Engineer: The target is PurS, a subunit of phosphoribosylformylglycinamidine synthase from Lactobacillaceae, and the binder is a nanobody.

Target sequence: MYLAKIHITHKASILDPQGEAIKNALHRLDYQDVSNITAGKYFETTLTSDSKEQAEATTRSICESLLANQNMETFLFTVEKVED

Starting nanobody: EVQLVESGGGLVQPGGSLRLSCAASGFDFDDFYSIHWVRRAPGKGEELVARIYLDDGETYYADSVKGRFTISADISKNTAYLQMNSLRVEDTAVYYCARANGYLGGGKDLRALAHWGQGTLVTVSS

Backbone model:
């Protein structure tokens, strides 16, 4: 069995409305030195794949089809073997 | 200062063998997710050749090299290897070693994930 740990972040070249809103709120709270902030998502999932390659393929497919907006986000994940 | 240095390339006849090495400095192999061999043939983009996962030693090979190439790693020497057997003219390329901290997706470029060496040229010609 495999554990996938998935980090989804906003592409640097694309406007991040959530990050912009958070930055403005931080400035109102007097954190004036914040020049940029971005928000991301984190997921963990377990997979009954037969190999690490298969677990990566499944995790990639999940990220591409549901978890990440590929127009605006990138993802980085690791897959590790865990006890059944 | 992280560095990867490839070596072992050269001129070889079809059917011959070469062993490439990828030596790492400035970091320990066991801190990585995987080590990759990537090749760039004249007029082509980059092709993943082989990958080894450093936590358990699982491997992956492109269909074009399965049964002919073997990737391995020696964690104590911070060195990965690519044993290339039964070489063909189409294997002619610059071979790069690269490391990854994970699988990067949402972008199209394997180069964006990894520290890359400068490459070693393999020429397969009679």
């Amino acid at each position: 069995m495999y554990l996938a740990k998935i980090h989804i972040t906003h592409k640097a070249s694309i406007l991040d409305p959530q990050g912009e809103a958070i930055k403005n709120a931080l400035h109102r709270l007097d954190y004036q030195d914040v020049s940029n902030i971005t928000a991301g998502k984190y997921f963990e999932t377990t997979l009954t794949s037969d190999s690490k390659e298969q677990a990566e393929a499944t995790t990639r497919s999940i990220c591409e089809s549901l978890l990440a907006n590929q127009n605006m986000e990138t993802f980085l994940f690791t897959v590790e073997k865990v006890e059944d | 200062e992280v560095q990867l240095v490839e070596s072992g390339g050269g001129l070889v006849q079809p059917g011959g063998s070469l062993r490439l090495s990828c030596a790492a400095s400035g970091f320990d192999f066991d801190d990585f997710y995987s080590i990759h061999w990537v090749r760039r043939a004249p007029g082509k983009g980059e092709e993943l050749v082989a990958r080894i996962y450093l936590d358990d030693g699982e491997t992956y090979y492109a269909d074009s090299v399965k049964g002919r190439f073997t990737i391995s790693a020696d964690i104590s020497k911070n060195t990965a290897y690519l044993q290339m057997n039964s070489l063909r003219v189409e294997d002619t390329a610059v071979y790069y070693c690269a490391r990854a901290n994970g699988y990067l997706g949402g972008g199209k470029d394997l180069r964006a994930l990894a520290h890359w060496g400068q490459g070693t040229l393999v020429t397969v010609s009679s």

Where do they meet?

Analyst: The site covers a target strand around F75 and F77 and a helix bearing E56 and R60. The binder's CDR3 loop pairs with the strand, backbone to backbone, while CDR1 and CDR2 reach E56. Numbering is sequential along each chain. Every structure here, and the effect of every edit, is computed rather than measured.

Engineer: The first candidate makes binder edits F32Y and G106D. F32 in CDR1 has no lasting target contact, and G106 in CDR3 grazes the target's K11, Q70, T74 and F75. What happens?

Analyst: The modelled interaction gets stronger, making this the running best. Y32 forms no steady contact, and D106 only brushes K11 and T74. The binder shifts: its R111 gains a hydrogen bond to the target's H10 backbone, while its Y33 loses packing against T78 and V79, and its Y53 against K52. That repositioning may explain the gain, but neither edit can be credited alone.

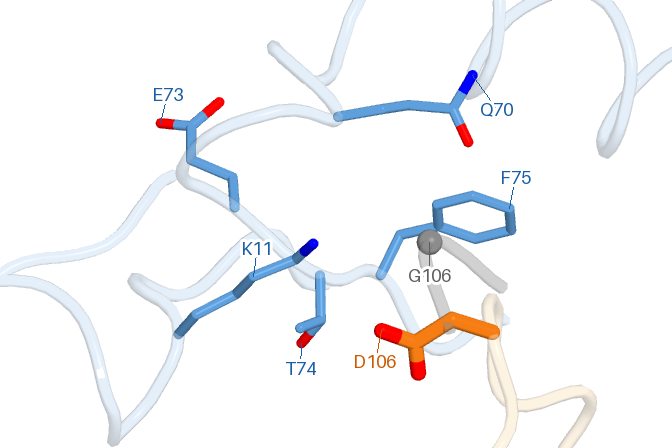
Binder edit G106D, with the old residue gray, the new one orange, and target residues K11, Q70, E73, T74 and F75 blue. Each close-up shows one of several predicted models, with close polar atoms joined by dashes; only those that persist from model to model count as bonds in the text.

Engineer: What about D31Q and Y33L in CDR1? D31 skims the target's K52, and Y33 rests against E56.

Analyst: The modelled interaction gets much weaker, and the binder cannot be placed reliably. Leucine lacks tyrosine's reach and polar tip, which may matter beside a glutamate, though D31Q could contribute.

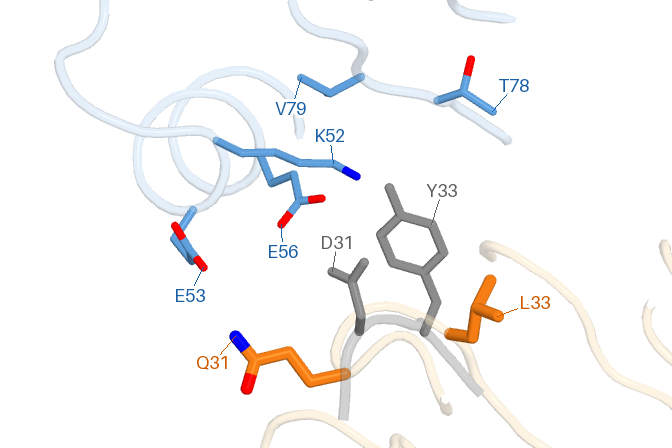
Y33L and D31Q overlaid on the earlier pose, near target K52, E56, T78 and V79.

Engineer: And D28T in CDR1 with K108P in CDR3? Neither original residue has a steady partner on the target.

Analyst: This pair weakens the modelled interaction and is dropped. The replacements have no steady partners either, so contacts do not explain the result.

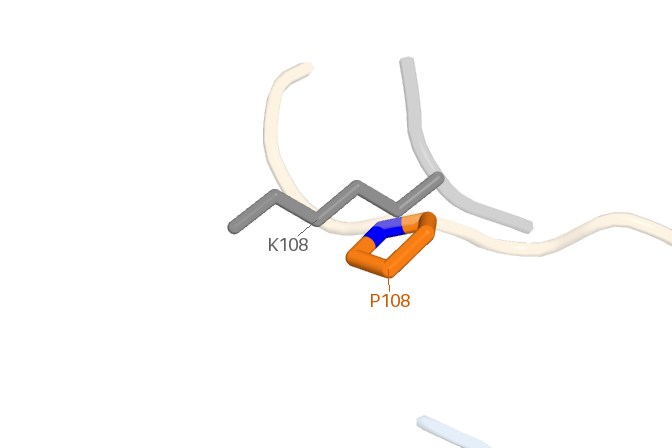
K108P, with no target residue close enough to draw.

Engineer: Take G102Y and Y103F in CDR3. G102 lightly touches target L76, F77 and T78. Y103 lies against R60, F75 and F77, hydrogen-bonds to R60 and pairs its backbone with that of F77.

Analyst: The result is a far weaker modelled interaction, with no dependable pose. A large ring replacing glycine may crowd the target strand. Phenylalanine also lacks the hydroxyl available to R60, and this candidate cannot separate those effects.

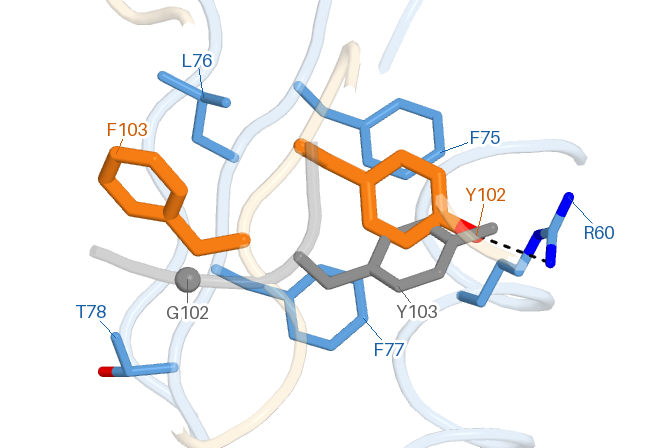
Y103F and G102Y beside target R60 and F75 through T78.

Engineer: How do D106G and K108P fare? The binder's D106 brushes target K11 and T74, while K108 has no lasting contact.

Analyst: The modelled interaction gets much stronger, and both edits join F32Y in the running best. The restored G106 hydrogen-bonds through its backbone to target K11, and P108 grazes T74. Glycine may let the loop turn toward K11 while proline stiffens it. K108P also appeared in a weaker candidate, so its value may depend on the surrounding sequence.

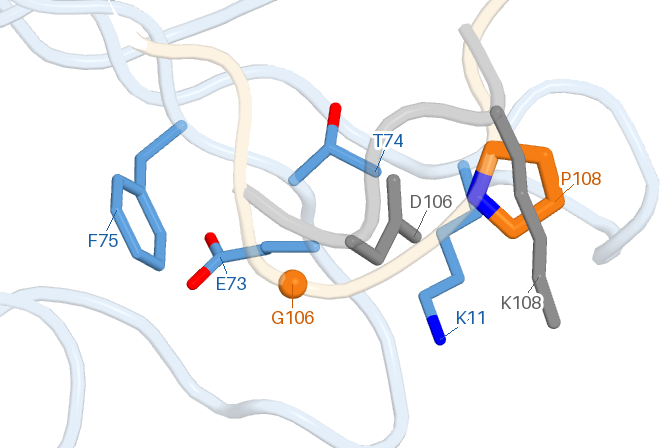
D106G and K108P near target K11, E73, T74 and F75.

Engineer: Consider D30S in CDR1 and G102P in CDR3. D30 has no steady contact, and G102 skims target L76, F77 and T78.

Analyst: They weaken the modelled interaction sharply, leaving the pose uncertain. Both replacements of G102 now accompany large losses, suggesting a need for glycine's small size or flexibility, although neither occurs alone.

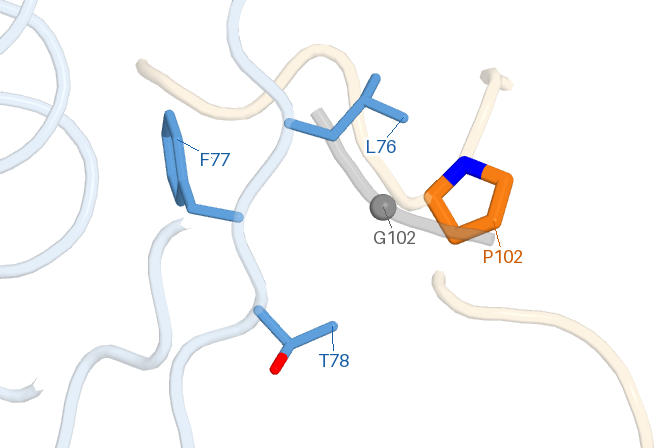
G102P beside target L76, F77 and T78.

Engineer: What of N101L and R111N in CDR3? N101 brushes target L76 and T78, while R111 hydrogen-bonds to the H10 backbone and leans on A12.

Analyst: Here the modelled interaction is much weaker. L101 just reaches T78, and N111 holds no steady contact. Asparagine is probably too short to span the gap that arginine bridges, though leucine may share the blame.

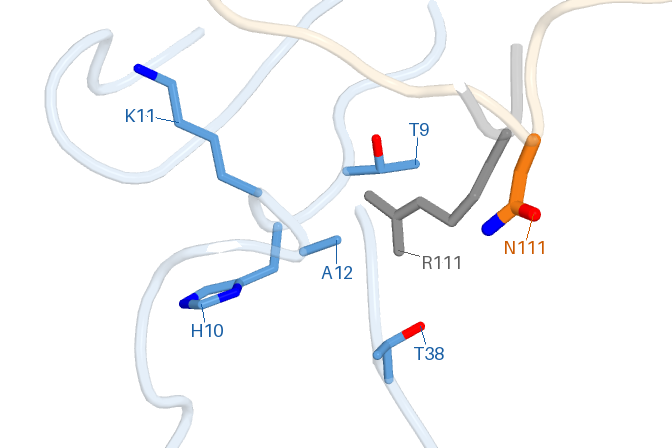
R111N near target T9, H10, K11 and A12.

Engineer: Another candidate has Y103Q and R111Q. Y103 sits against target R60, F75 and F77, and R111 meets H10 and A12.

Analyst: The modelled interaction weakens greatly, and no trustworthy pose emerges. Glutamine can form hydrogen bonds, but it offers neither a broad aromatic face nor arginine's length and charge. Either loss could matter.

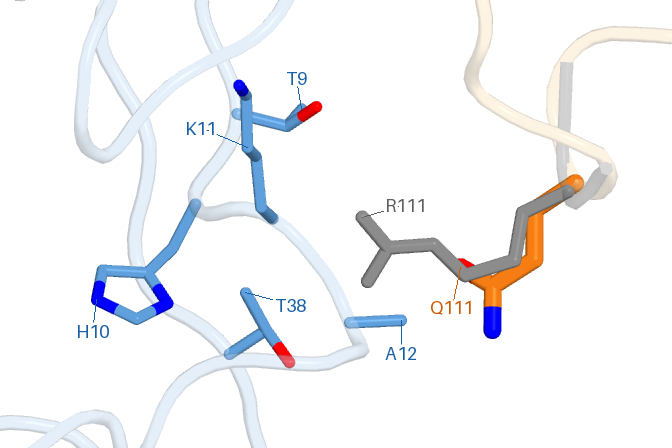
R111Q superimposed on the earlier pose, near target H10, K11 and A12.

Engineer: Now D56G, N101D and Y103F. The binder's D56 in CDR2 has no steady contact in the running best. N101 grazes target L76 and T78, and Y103 hydrogen-bonds to R60 while resting on R60, F75 and F77.

Analyst: Together they strengthen the modelled interaction, and all three carry forward. G56 has no lasting contact, and D101 keeps the same light touches. F103 retains the packing and the backbone bond to F77 but loses the hydrogen bond to R60, so the hydroxyl is dispensable here. That makes G102Y the likelier culprit in its earlier pairing with Y103F. The contacts do not explain the gain itself.

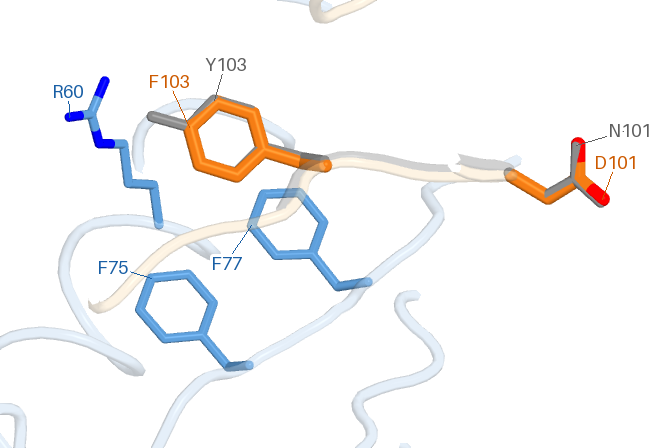
Y103F and N101D with target R60, F75 and F77.

Engineer: What follows from Y33E, G105P and G106F? Y33 rests on target E56 and hydrogen-bonds to it. The backbone of G105 bonds to that of F75, and the backbone of G106 to K11.

Analyst: A much weaker modelled interaction, without a reliable placement. Glutamate could repel E56, proline has no backbone NH for strand pairing, and phenylalanine may crowd the turn. Any of these might be enough.

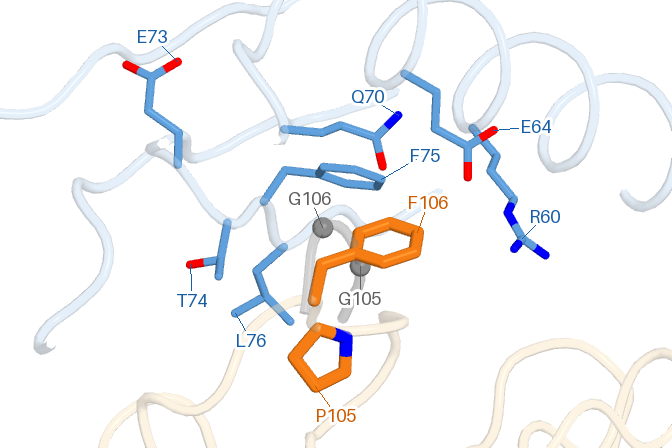
G106F and G105P laid onto the earlier pose, near target Q70, T74 and F75.

Engineer: And F103Y with G107S in CDR3? F103 lies against target R60, F75 and F77, while G107 skims T74.

Analyst: The modelled interaction gets far weaker. Y103 regains the R60 hydrogen bond, and S107 rests on target K11 and hydrogen-bonds with Q70, N71, E73 and T74. The binder's L104 also settles against T74 and L76. However, binder G106 loses its bond to K11, and binder D109 its bond to T74. Perhaps the previous loop arrangement is worth more than the added contacts.

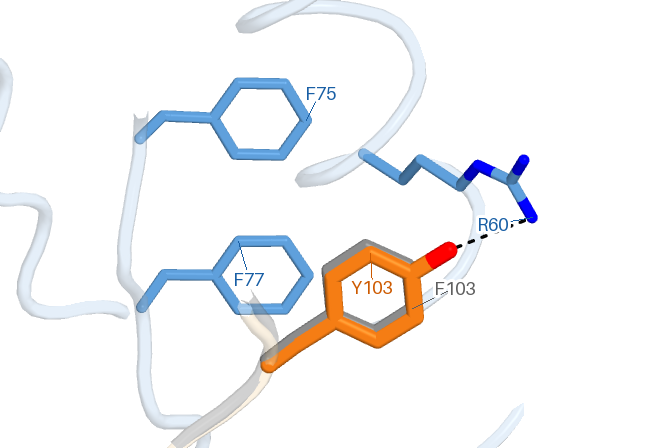
F103Y beside target R60, F75 and F77.

Engineer: Suppose F103Y comes with L104Y instead. F103 has that same packing, and neighbouring L104 lightly touches target F75 and L76.

Analyst: Again the modelled interaction is much weaker. Y103 bonds to R60 and Y104 lies against T74, so the contacts offer no clear cause. The shared F103Y edit may be unfavorable in this background, but it is not isolated.

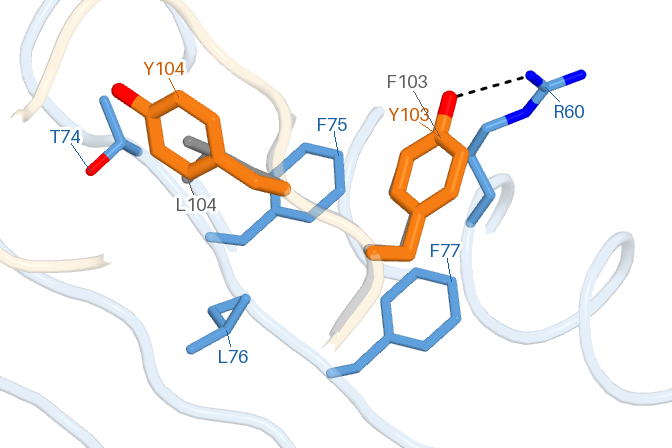
F103Y and L104Y near target R60 and T74 through F77.

Engineer: How about F103M and G105L? These positions pair their backbones with target F77 and F75 respectively, and the F103 ring meets both residues and R60.

Analyst: They make the modelled interaction far weaker, with the pose unresolved. Methionine is hydrophobic but lacks a flat ring, and leucine may not fit where glycine approaches the strand.

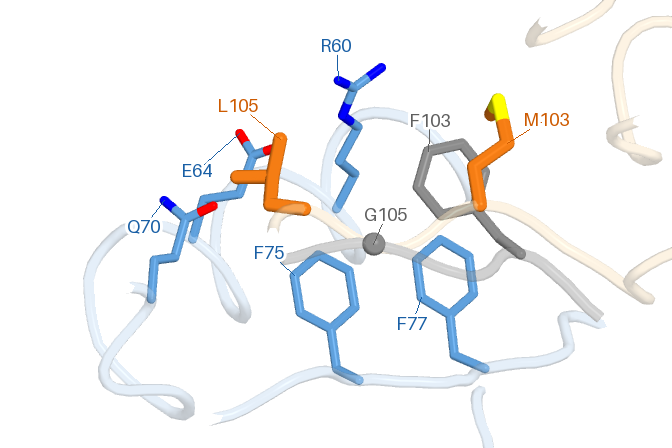
F103M and G105L overlaid on the earlier pose, near target R60, F75 and F77.

Engineer: Take F103T, L104N and G107T. F103 rests on target R60, F75 and F77, L104 brushes F75 and L76, and G107 grazes T74.

Analyst: The modelled interaction weakens steeply, and the binder's position is unclear. The edits at 103 and 104 remove hydrophobic surface, while branched threonine at 107 may restrict the loop. Their shares are unknown.

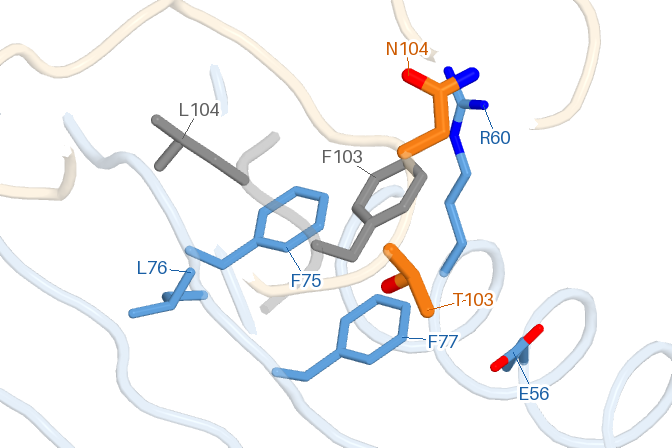
F103T and L104N placed on the earlier pose, beside target R60, F75, L76 and F77.

Engineer: What do Y33H, F103I and R111Y do? Y33 bonds to target E56, F103 covers R60, F75 and F77, and R111 reaches H10 and A12.

Analyst: They leave a much weaker modelled interaction and no credible pose. Histidine has less reach, isoleucine lacks the ring, and tyrosine lacks arginine's charged tip, so several anchors may be disturbed at once.

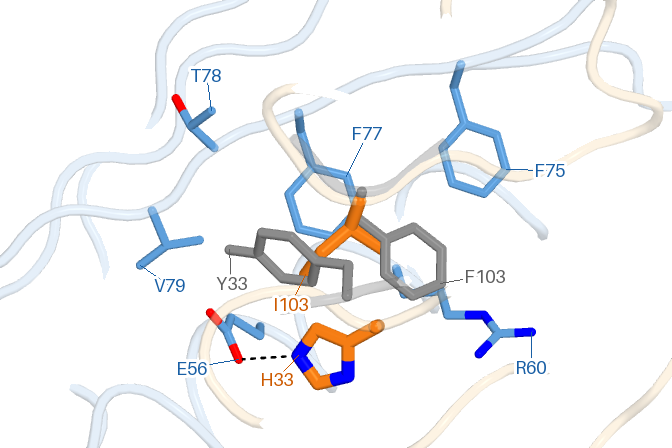
F103I and Y33H near target E56, R60, F75 and F77.

Engineer: Consider Y53D, G105Y and R111Y. Y53 in CDR2 just touches target R60, G105 pairs with F75, and R111 contacts H10 and A12.

Analyst: The modelled interaction becomes far weaker, with no reliable arrangement to inspect. Aspartate might seem suited to R60, but any benefit could be outweighed by bulk at 105 or the loss of arginine.

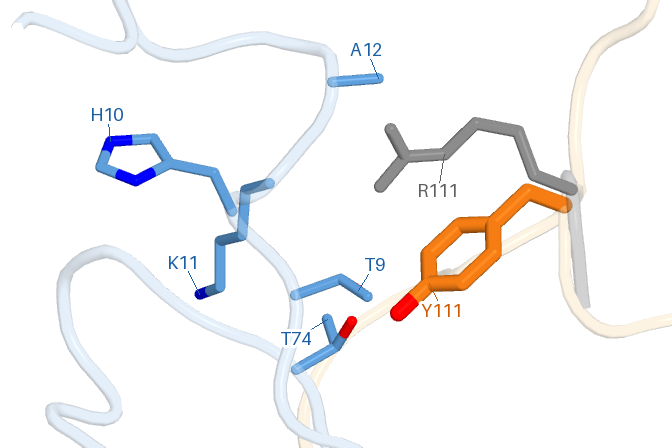
R111Y superimposed on the earlier pose, near target H10, A12 and T74.

Engineer: And A100R, F103Y and R111L in CDR3? A100 skims target L76, F103 lies on R60, F75 and F77, and R111 bonds to the H10 backbone and rests on A12.

Analyst: This combination greatly weakens the modelled interaction, and its pose is uncertain. Leucine's side chain cannot supply the hydrogen bond to H10, and arginine at 100 may crowd the loop. F103Y could also contribute.

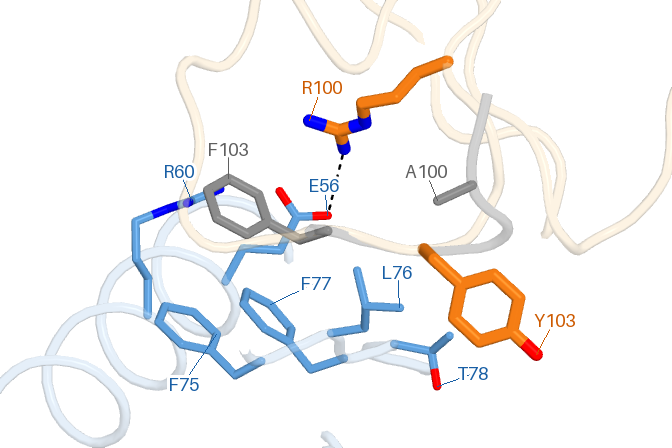
F103Y and A100R near target R60, F75, L76 and F77.

Engineer: Which design is best overall?

Analyst: The ninth candidate, which differs from the start by F32Y, D56G, N101D, Y103F and K108P. Its modelled interaction is much stronger than the start's, and its interface is confidently predicted.

Final sequence: EVQLVESGGGLVQPGGSLRLSCAASGFDFDDYYSIHWVRRAPGKGEELVARIYLDGGETYYADSVKGRFTISADISKNTAYLQMNSLRVEDTAVYYCARADGFLGGGPDLRALAHWGQGTLVTVSS

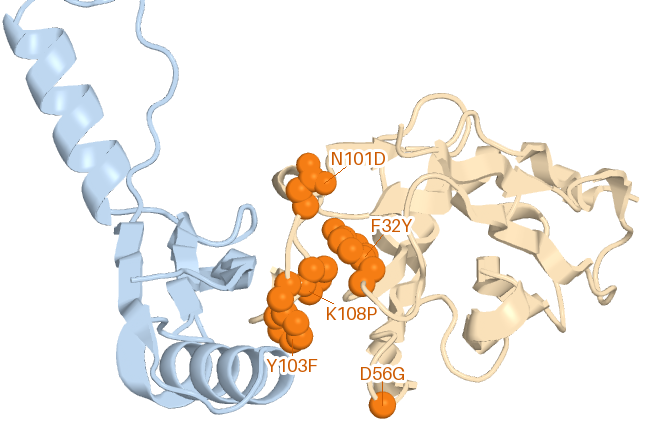
The final complex, with the target pale blue, the binder pale orange, and side chains that differ from the start as orange spheres.

Engineer: What does this target want from a binder?

Analyst: The predictions favor a CDR3 that pairs with the target strand, binder F103 with F77 and binder G105 with F75. They favor an aromatic ring at 103 against R60, F75 and F77, and glycines at 102 and 105 through 107, with the G106 backbone reaching K11.

Polar anchors surround that core. The binder's Y33 offers a ring and hydroxyl to target E56, and its long R111 reaches H10 and A12. Its acidic E58 forms a salt bridge with R60, and its D109 hydrogen-bonds to T74, though no candidate varies those two.

The predictions disfavor bulk or proline at those glycines, nonaromatic residues at 103, and replacing Y33 or R111. Because the edits come in groups, each preference remains an inference, and extra contacts alone do not ensure a stronger modelled interaction.